# Side-chain swaps in a minibinder against the acetyltransferase RimJ

The target is the ribosomal-protein-alanine acetyltransferase RimJ from Rubrivivax, or possibly one domain of it: MPIETARLNLLTPEKVSAEAVQRYFVANRAFLAHWEPRRPDDYYDLPTISKMVETQQEQFRARTGVNFYLTRQGSAEVIGTIGFSNIVYGCFLSCFLGYRSSQGNEGQGLMQEALRAAIQWVFDSIALHRIEANVMPRNLASKRVLERLGFELEGSSRRYLKINDVWEDHQHYVLLNEGVE

The starting design is a 74-residue minibinder: GITLEEARELAFEIIGMLEEVLGPSKPGFRLWIRLMRILYRIREMPDEDPEEVLEEVEEVYEDFLEEAEKKRRQ

A model of the two together, with the target as the first chain:
């Protein structure tokens, strides 16, 4: 069941082709490398991407992971991703948020528009209390998006993830669901 | 040696203990956050050294035991 915003569709993994997802990751490989751990070369092969998408479909059905692929209205081109992972129920009701834009689509408020809708869906449909996003201190664009969405800095971890062969600090940004106690 | 999956499974077991013994208390929440951030890191870097991950998880477990003892005495 996709989510529509003013300019975007947020597609669930069952509504997107593996080929479109592959094209997105291949086209944005260099752009994303600044912010994410290095992937093995076969990560970009169609069978590997296809398996990832199938896994995401299973996770959605089980509510153990929620992934959206962003397209502009009227286009099948994937221009971004939003993922909610490590979903924990019980007394903590929490998950982690990751998201990716694309070269040429940044700076237009598209990710903020998409995240606002995706986060609202997660709070409404899964009733989670807390979402955490982890960002490198120098990723100013991502930090601005999170701050505009109401995330607050809760802490940091030194040498948290290895990004492009360098161990990078990450800051932990948290958004709480005001409607869940 | 331990595998990364075994370290991950231990982290989930400790999360269960946190929920049962400490609940949504402030100490329980702080320990839970540390484990969740380790689990996030494992997901992002599946080739990480399992022994280093295990050490981090065990540190949380040791702190959990201290908090559980404090709560038992209250």
């Amino acid at each position: 069941m996709p989510i529509e915003t003013a300019r975007l569709n947020l597609l669930t993994p069952e509504k997107v082709s593996a080929e479109a997802v592959q094209r997105y990751f291949v086209a944005n490989r260099a752009f994303l490398a600044h912010w994410e751990p290095r992937r093995p070369d076969d990560y970009y092969d169609l069978p590997t991407i296809s398996k990832m998408v199938e896994t995401q479909q299973e996770q959605f059905r089980a509510r153990t992971g929620v992934n959206f692929y962003l397209t502009r209205q009227g286009s099948a081109e994937v221009i971004g991703t939003i993922g909610f992972s490590n979903i924990v129920y019980g007394c903590f009701l929490s998950c982690f948020l990751g998201y990716r834009s694309s070269q040429g689509n940044e700076g237009q408020g598209l990710m903020q528009e998409a995240l606002r809708a995706a986060i609202q869906w997660v709070f409404d449909s899964i009733a989670l209390h807390r979402i955490e996003a982890n960002v490198m201190p120098r990723n100013l664009a991502s930090k601005r998006v999170l701050e505009r969405l109401g995330f607050e800095l809760e802490g940091s971890s030194r040498r948290y993830l290895k990004i492009n062969d360098v161990w990078e600090d990450h800051q932990h940004y948290v958004l709480l669901n005001e409607g869940v106690e | 040696g331990i595998t990364l999956e075994e370290a991950r499974e231990l982290a989930f077991e400790i999360i269960g203990m946190l929920e049962e013994v400490l609940g949504p208390s402030k100490p329980g929440f702080r320990l839970w956050i540390r484990l969740m951030r380790i689990l996030y890191r494992i997901r992002e870097m599946p080739d990480e050294d399992p022994e280093e991950v295990l050490e981090e998880v065990e540190e949380v477990y040791e702190d959990f035991l201290e908090e559980a003892e404090k709560k038992r005495r209250q």

The site on the target is built mostly from strands. They display aromatic side chains (Phe96, Tyr160 and Trp167) and a set of charged ones (Arg130, Glu132 and Glu154), while a loop contributes Val88, Gly90, Cys91 and Phe92. The binder's second helix lies across the strands, and its first helix reaches the loop.

Nothing here has been measured in the lab: the structures and all effects on binding are computed predictions. Each design makes one swap in the best design so far and is compared with it.

## Design 1: E48L

E48L, in the loop after the binder's second helix, is expected to help greatly. Glu48 has no lasting contact with the target, whereas Leu48 grazes the target's Trp167. Elsewhere, binder Arg41 gains a hydrogen bond to the backbone of target Tyr160, and binder Pro24 loses contact with target Cys91.

A nonpolar side chain is plausibly a better neighbour for an indole ring than a carboxylate is, although so light a touch hardly explains so large a gain. Leu48 is carried forward.

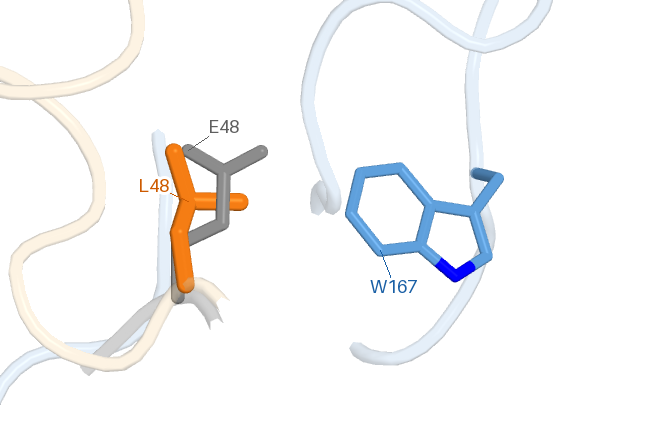
E48L beside target Trp167, with the old side chain in gray, the new one in orange and the target in blue. Only one of the repeated predictions is pictured each time, with dashes for its possible hydrogen bonds; the text goes by what most predictions agree on, which may be fewer bonds.

## Design 2: E19L

With E19L, in the first helix, the modelled interface deteriorates sharply. Glu19 rests against both Cys91 and Phe92 of the target loop, and leucine keeps only Phe92. Binder Pro24 regains target Cys91, but binder Arg43 leaves target Ser85.

A nearby aromatic ring does not make a position hydrophobic. Loops also expose polar backbone groups, which may suit glutamate better. Glu19 stays.

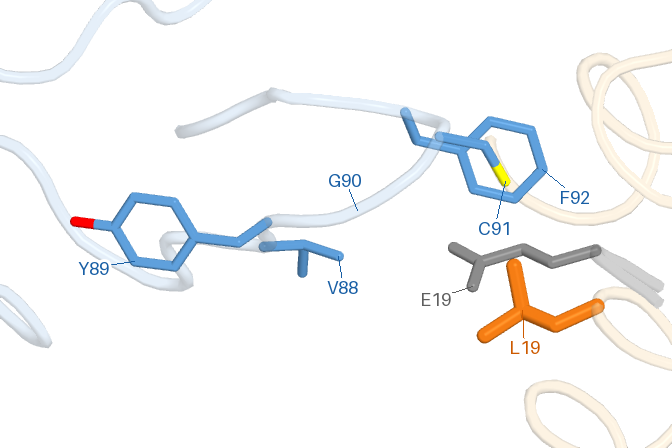
E19L at the target loop from Val88 to Phe92.

## Design 3: E19D

The swap E19D is predicted to be very damaging. Aspartate touches target Cys91 and forms a hydrogen bond to its backbone, but lacks glutamate's contact with target Phe92. The binder's Leu18 and Pro24 pick up contacts with target Phe92 and Cys91, respectively.

Aspartate keeps the charge and is one methylene shorter. Taken with the leucine result, this suggests that the position needs both reach and a polar tip. The swap is dropped.

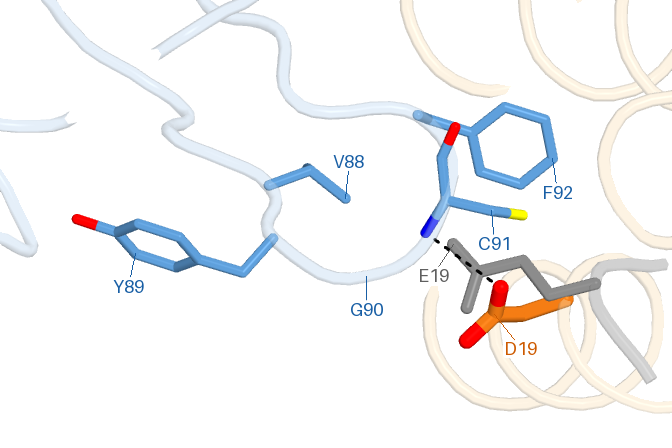
E19D with target loop residues including Gly90, Cys91 and Phe92.

## Design 4: R37H

R37H, in the middle of the second helix, is expected to hurt. Arg37 forms salt bridges with target Glu132 and Glu154, makes a backbone hydrogen bond to target Tyr160, and lies against that residue, Phe96 and His172. Histidine keeps the three ring neighbours and hydrogen-bonds to Glu132, but loses the salt bridges and the bond to Tyr160.

Arginine does sit near the like charge of target Arg130, yet pairing with the two acids probably outweighs that repulsion. Arg37 is retained.

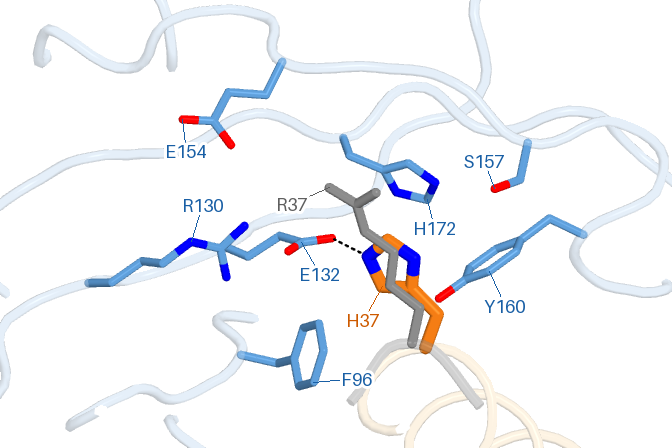
R37H among target Phe96, Arg130, Glu132, Glu154, Tyr160 and His172.

## Design 5: F29Y

The modelled interface improves with F29Y, early in the second helix. Phe29 lies against target Phe92 and Arg130. Tyrosine gives up the Phe92 contact in this model, stays beside Arg130 and adds a hydrogen bond to it.

The hydroxyl gives the ring a way to engage a polar neighbour, which may be useful in this setting, though it does not show that the position requires a hydrogen bond. Tyr29 joins Leu48 in the best design so far.

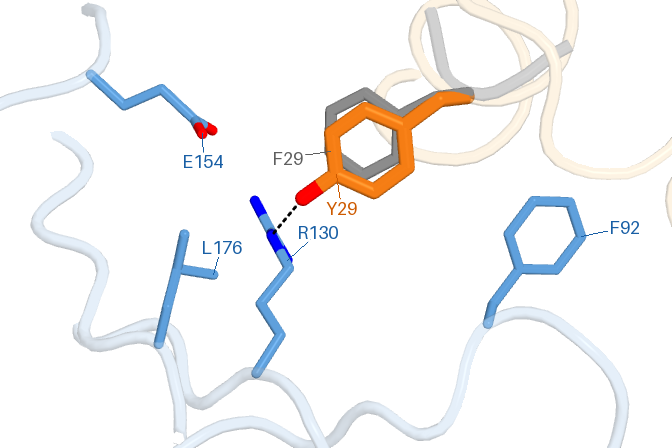
F29Y near target Phe92, Arg130, Glu154 and Leu176.

## Design 6: L48R

L48R is predicted to be harmful. Leucine's light contact with target Trp167 disappears, and arginine finds no stable partner. Binder Arg37 also loses its backbone hydrogen bond to target Tyr160.

Both a negative and a positive side chain now fare worse than leucine at this loop position. The likely preference is therefore for nonpolar character, rather than simply for removing an acid. Leu48 remains.

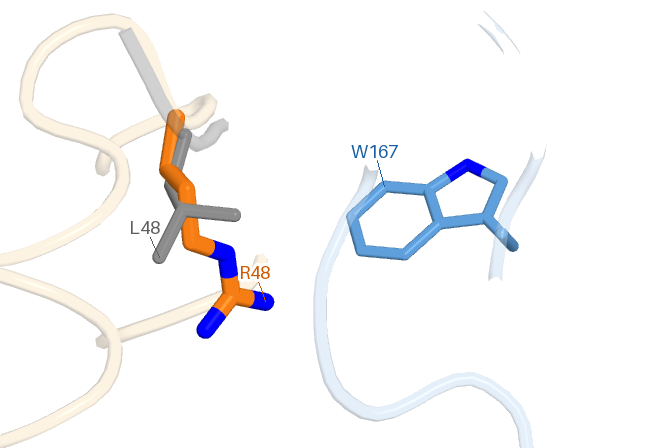
L48R next to target Trp167.

## Design 7: I33L

In the second helix, I33L is expected to hurt badly. Ile33 sits firmly against target Arg130, while leucine only brushes that residue and the target's Glu132 and Glu154.

The two side chains are isomers, so the difference presumably lies in shape. Isoleucine branches closer to the backbone and may place its bulk just where Arg130 can lean on it. Ile33 is kept.

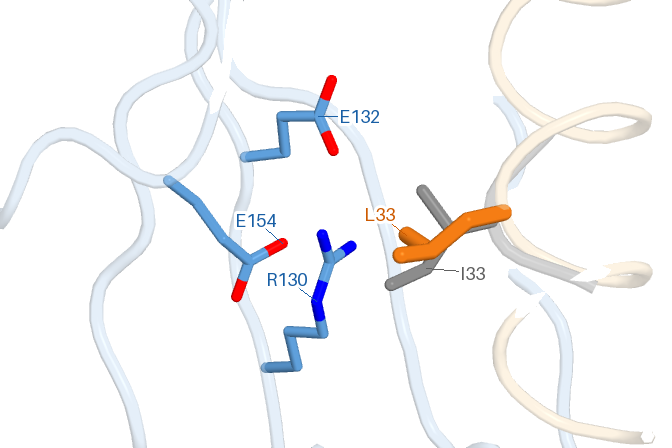
I33L facing target Arg130, Glu132 and Glu154.

## Design 8: E19D

Made with Tyr29 present, E19D is again predicted to be highly damaging. As before, aspartate contacts target Cys91 and bonds to its backbone, while glutamate's contact with target Phe92 is lost.

Seeing this in two backgrounds strengthens the inference that length matters here. It also shows that an added hydrogen bond need not mean a better design. Glu19 stays in place.

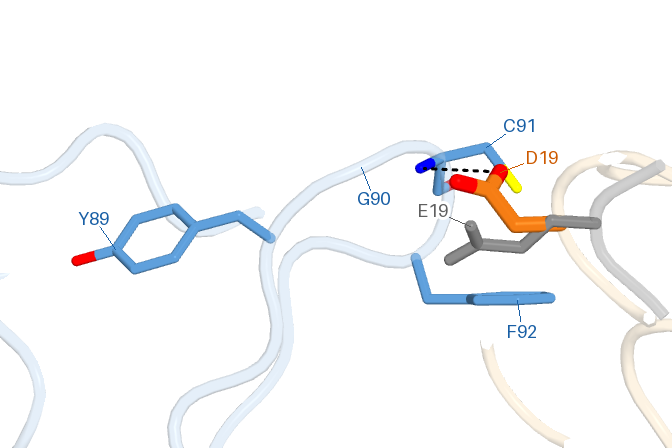
E19D alongside target Tyr89, Gly90, Cys91 and Phe92.

## Design 9: W32F

W32F, in the second helix, is predicted to be advantageous. Trp32 contacts target Phe92, Ser94 and Arg130. Phenylalanine keeps the first two and trades Arg130 for target Val88. The first helix's contacts change too: binder Ile15 and Leu18 now meet target Phe92, while binder Glu19 leaves that ring and gains target Gly90.

One reading is that the smaller ring lets both helices settle around the target loop, giving Phe92 more nonpolar company. Phe32 is carried forward with Tyr29 and Leu48.

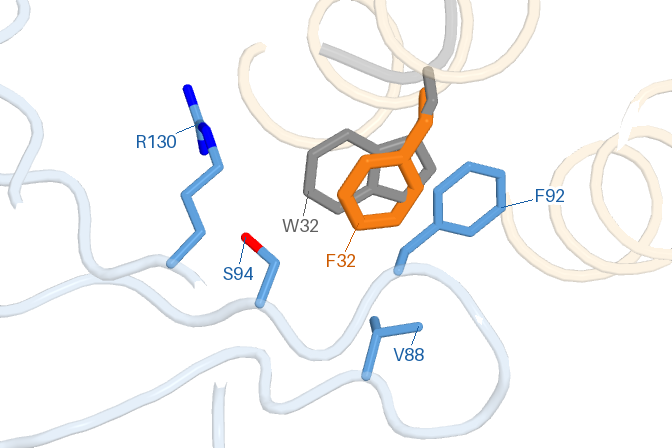
W32F among target Val88, Phe92, Ser94 and Arg130.

## Design 10: R43Q

Late in the second helix, R43Q is predicted to be harmless, with no clear gain. Arg43 rests on target Ser85, and glutamine instead hydrogen-bonds to target Ser85 and Asn86.

An amide suits these neutral polar partners, but apparently no better than arginine does, perhaps because the new bonds only replace bonds to water. The best design so far keeps Arg43.

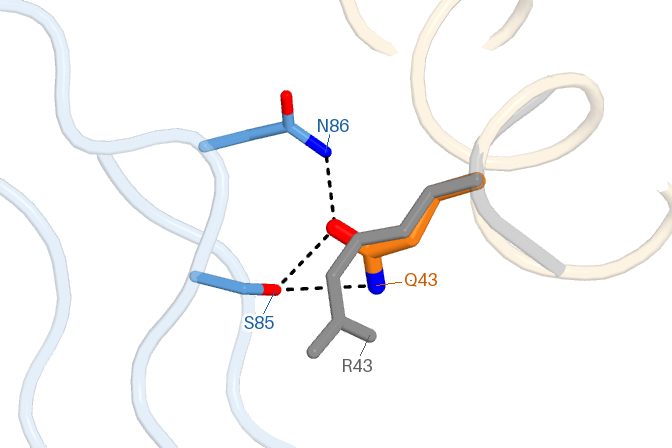
R43Q beside target Ser85 and Asn86.

## Design 11: P24A

P24A leaves the modelled interface about as good as before. From the loop between the binder's first two helices, proline presses against target Cys91, whereas alanine only skims target Cys91 and Phe92.

Neither proline's rigid ring nor its closer contact seems to contribute much. The swap is not adopted.

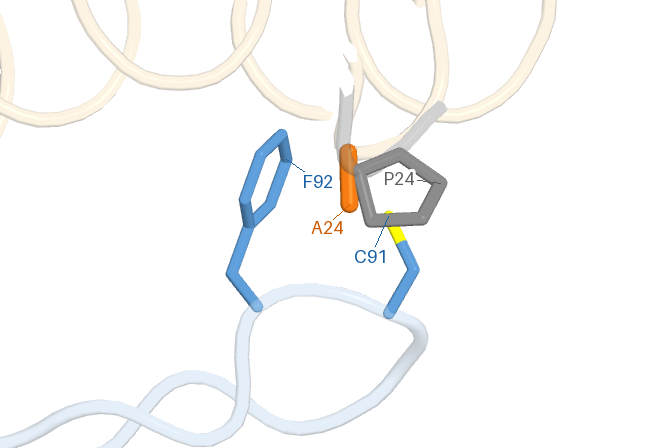
P24A near target Cys91 and Phe92.

## Design 12: M36N

The second-helix swap M36N is predicted to be tolerated, with little change either way. Methionine spans target Asn86, Val88 and Phe96, and the shorter, polar asparagine reaches only Phe96.

One might expect that loss of packing to carry a cost, and the contacts do not explain why none appears. Met36 stays.

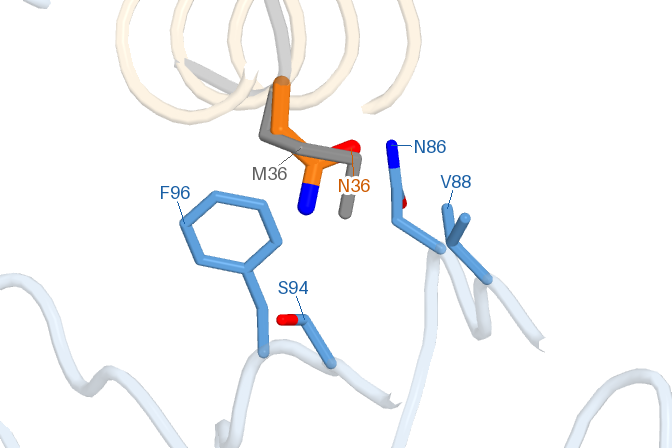
M36N with target Asn86, Val88, Ser94 and Phe96.

## Design 13: E19L

With Tyr29 and Phe32 in place, E19L is expected to hurt, though less severely than before. Glu19 now touches target Gly90 and Cys91 and hydrogen-bonds to the Cys91 backbone. Leucine contacts target Cys91 and Phe92, but its side chain cannot make that bond. Binder Ile15 loses target Phe92, and binder Tyr29 gains a hydrogen bond to target Glu154.

Leucine touches Phe92 in both backgrounds and falls short in both, which again points to a long polar side chain as the better fit. Glu19 is retained.

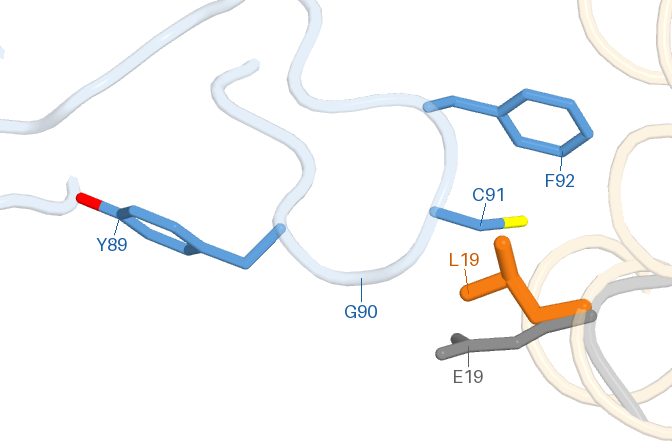
E19L at the target loop from Tyr89 to Phe92.

## Design 14: Y29V

Y29V is expected neither to help nor to hurt appreciably. In the best design so far, Tyr29 lies against target Phe92 and hydrogen-bonds to the backbone of target Cys91 and Phe92, rather than to Arg130. Valine keeps only the nonpolar contact with Phe92.

Those backbone bonds therefore seem dispensable, at least with binder Phe32 present. With nothing gained, Tyr29 remains.

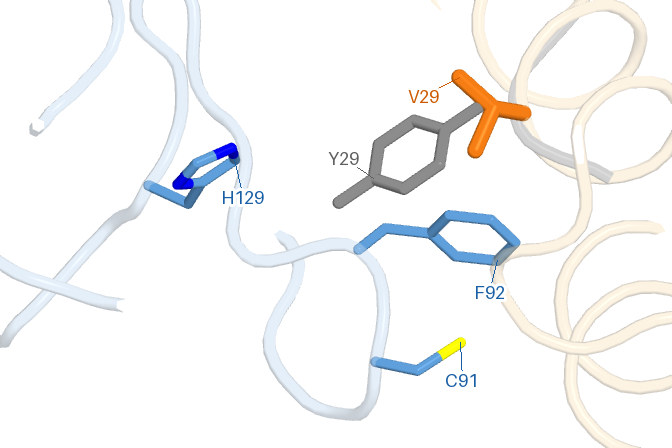
Y29V close to target Cys91, Phe92 and His129.

## Design 15: Y29R

Y29R is predicted to be tolerated, faring about as well as the best design so far. Arginine loses tyrosine's hydrogen bonds to the target backbone and makes only glancing contact with target Phe92.

Aromatic, small branched and charged side chains thus perform alike here. Tyrosine's earlier edge over phenylalanine may have depended on binder Trp32, but the contacts do not settle this. The swap is not kept.

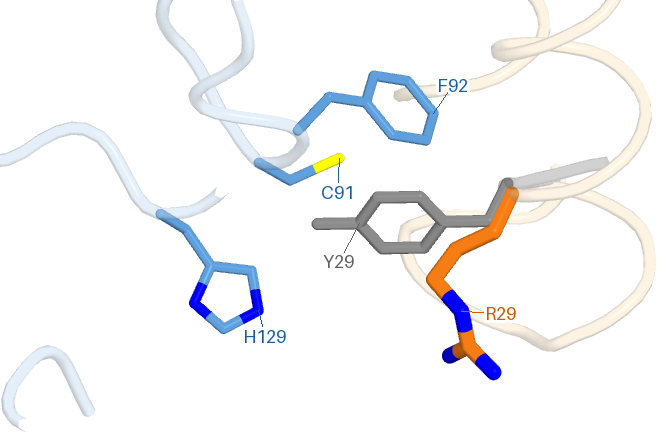
Y29R with target Cys91, Phe92 and His129.

## The best design overall

Design 9 is the best overall. It combines E48L, F29Y and W32F, and its modelled interface is predicted with confidence and improves greatly on the start.

Its sequence is: GITLEEARELAFEIIGMLEEVLGPSKPGYRLFIRLMRILYRIREMPDLDPEEVLEEVEEVYEDFLEEAEKKRRQ

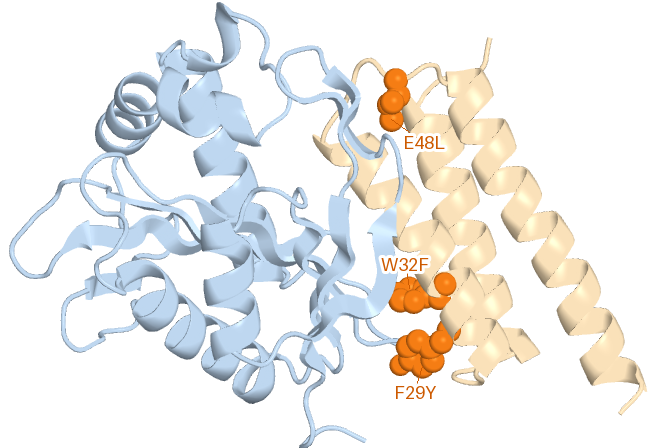
The whole final complex, with the target in pale blue, the binder in pale orange and the side chains changed by F29Y, W32F and E48L as orange spheres.

## What RimJ wants from a binder

At the target's charged patch, the predictions favor a long positive side chain, binder Arg37, that reaches both Glu132 and Glu154, and the early-branching binder Ile33 against Arg130. At the target's Val88 to Phe92 loop, they favor the reach and polarity of binder Glu19, and phenylalanine over tryptophan at binder position 32. Near target Trp167, they prefer nonpolar leucine at position 48 to either charge, even though it is not a firm contact in the final model.

Binder positions 24, 29, 36 and 43 accept the alternatives tried in the final background. The binder's Tyr40, Arg41, Glu44 and Met45 cover the region around target Tyr160 and Leu161, but are never varied, so their importance is untested.

The predictions argue against leucine or aspartate at binder position 19, leucine at 33, histidine at 37, and glutamate or arginine at 48. Conservative swaps deserve particular care: E19D and I33L preserve the chemistry, alter only length or branching, and are predicted to be among the most damaging.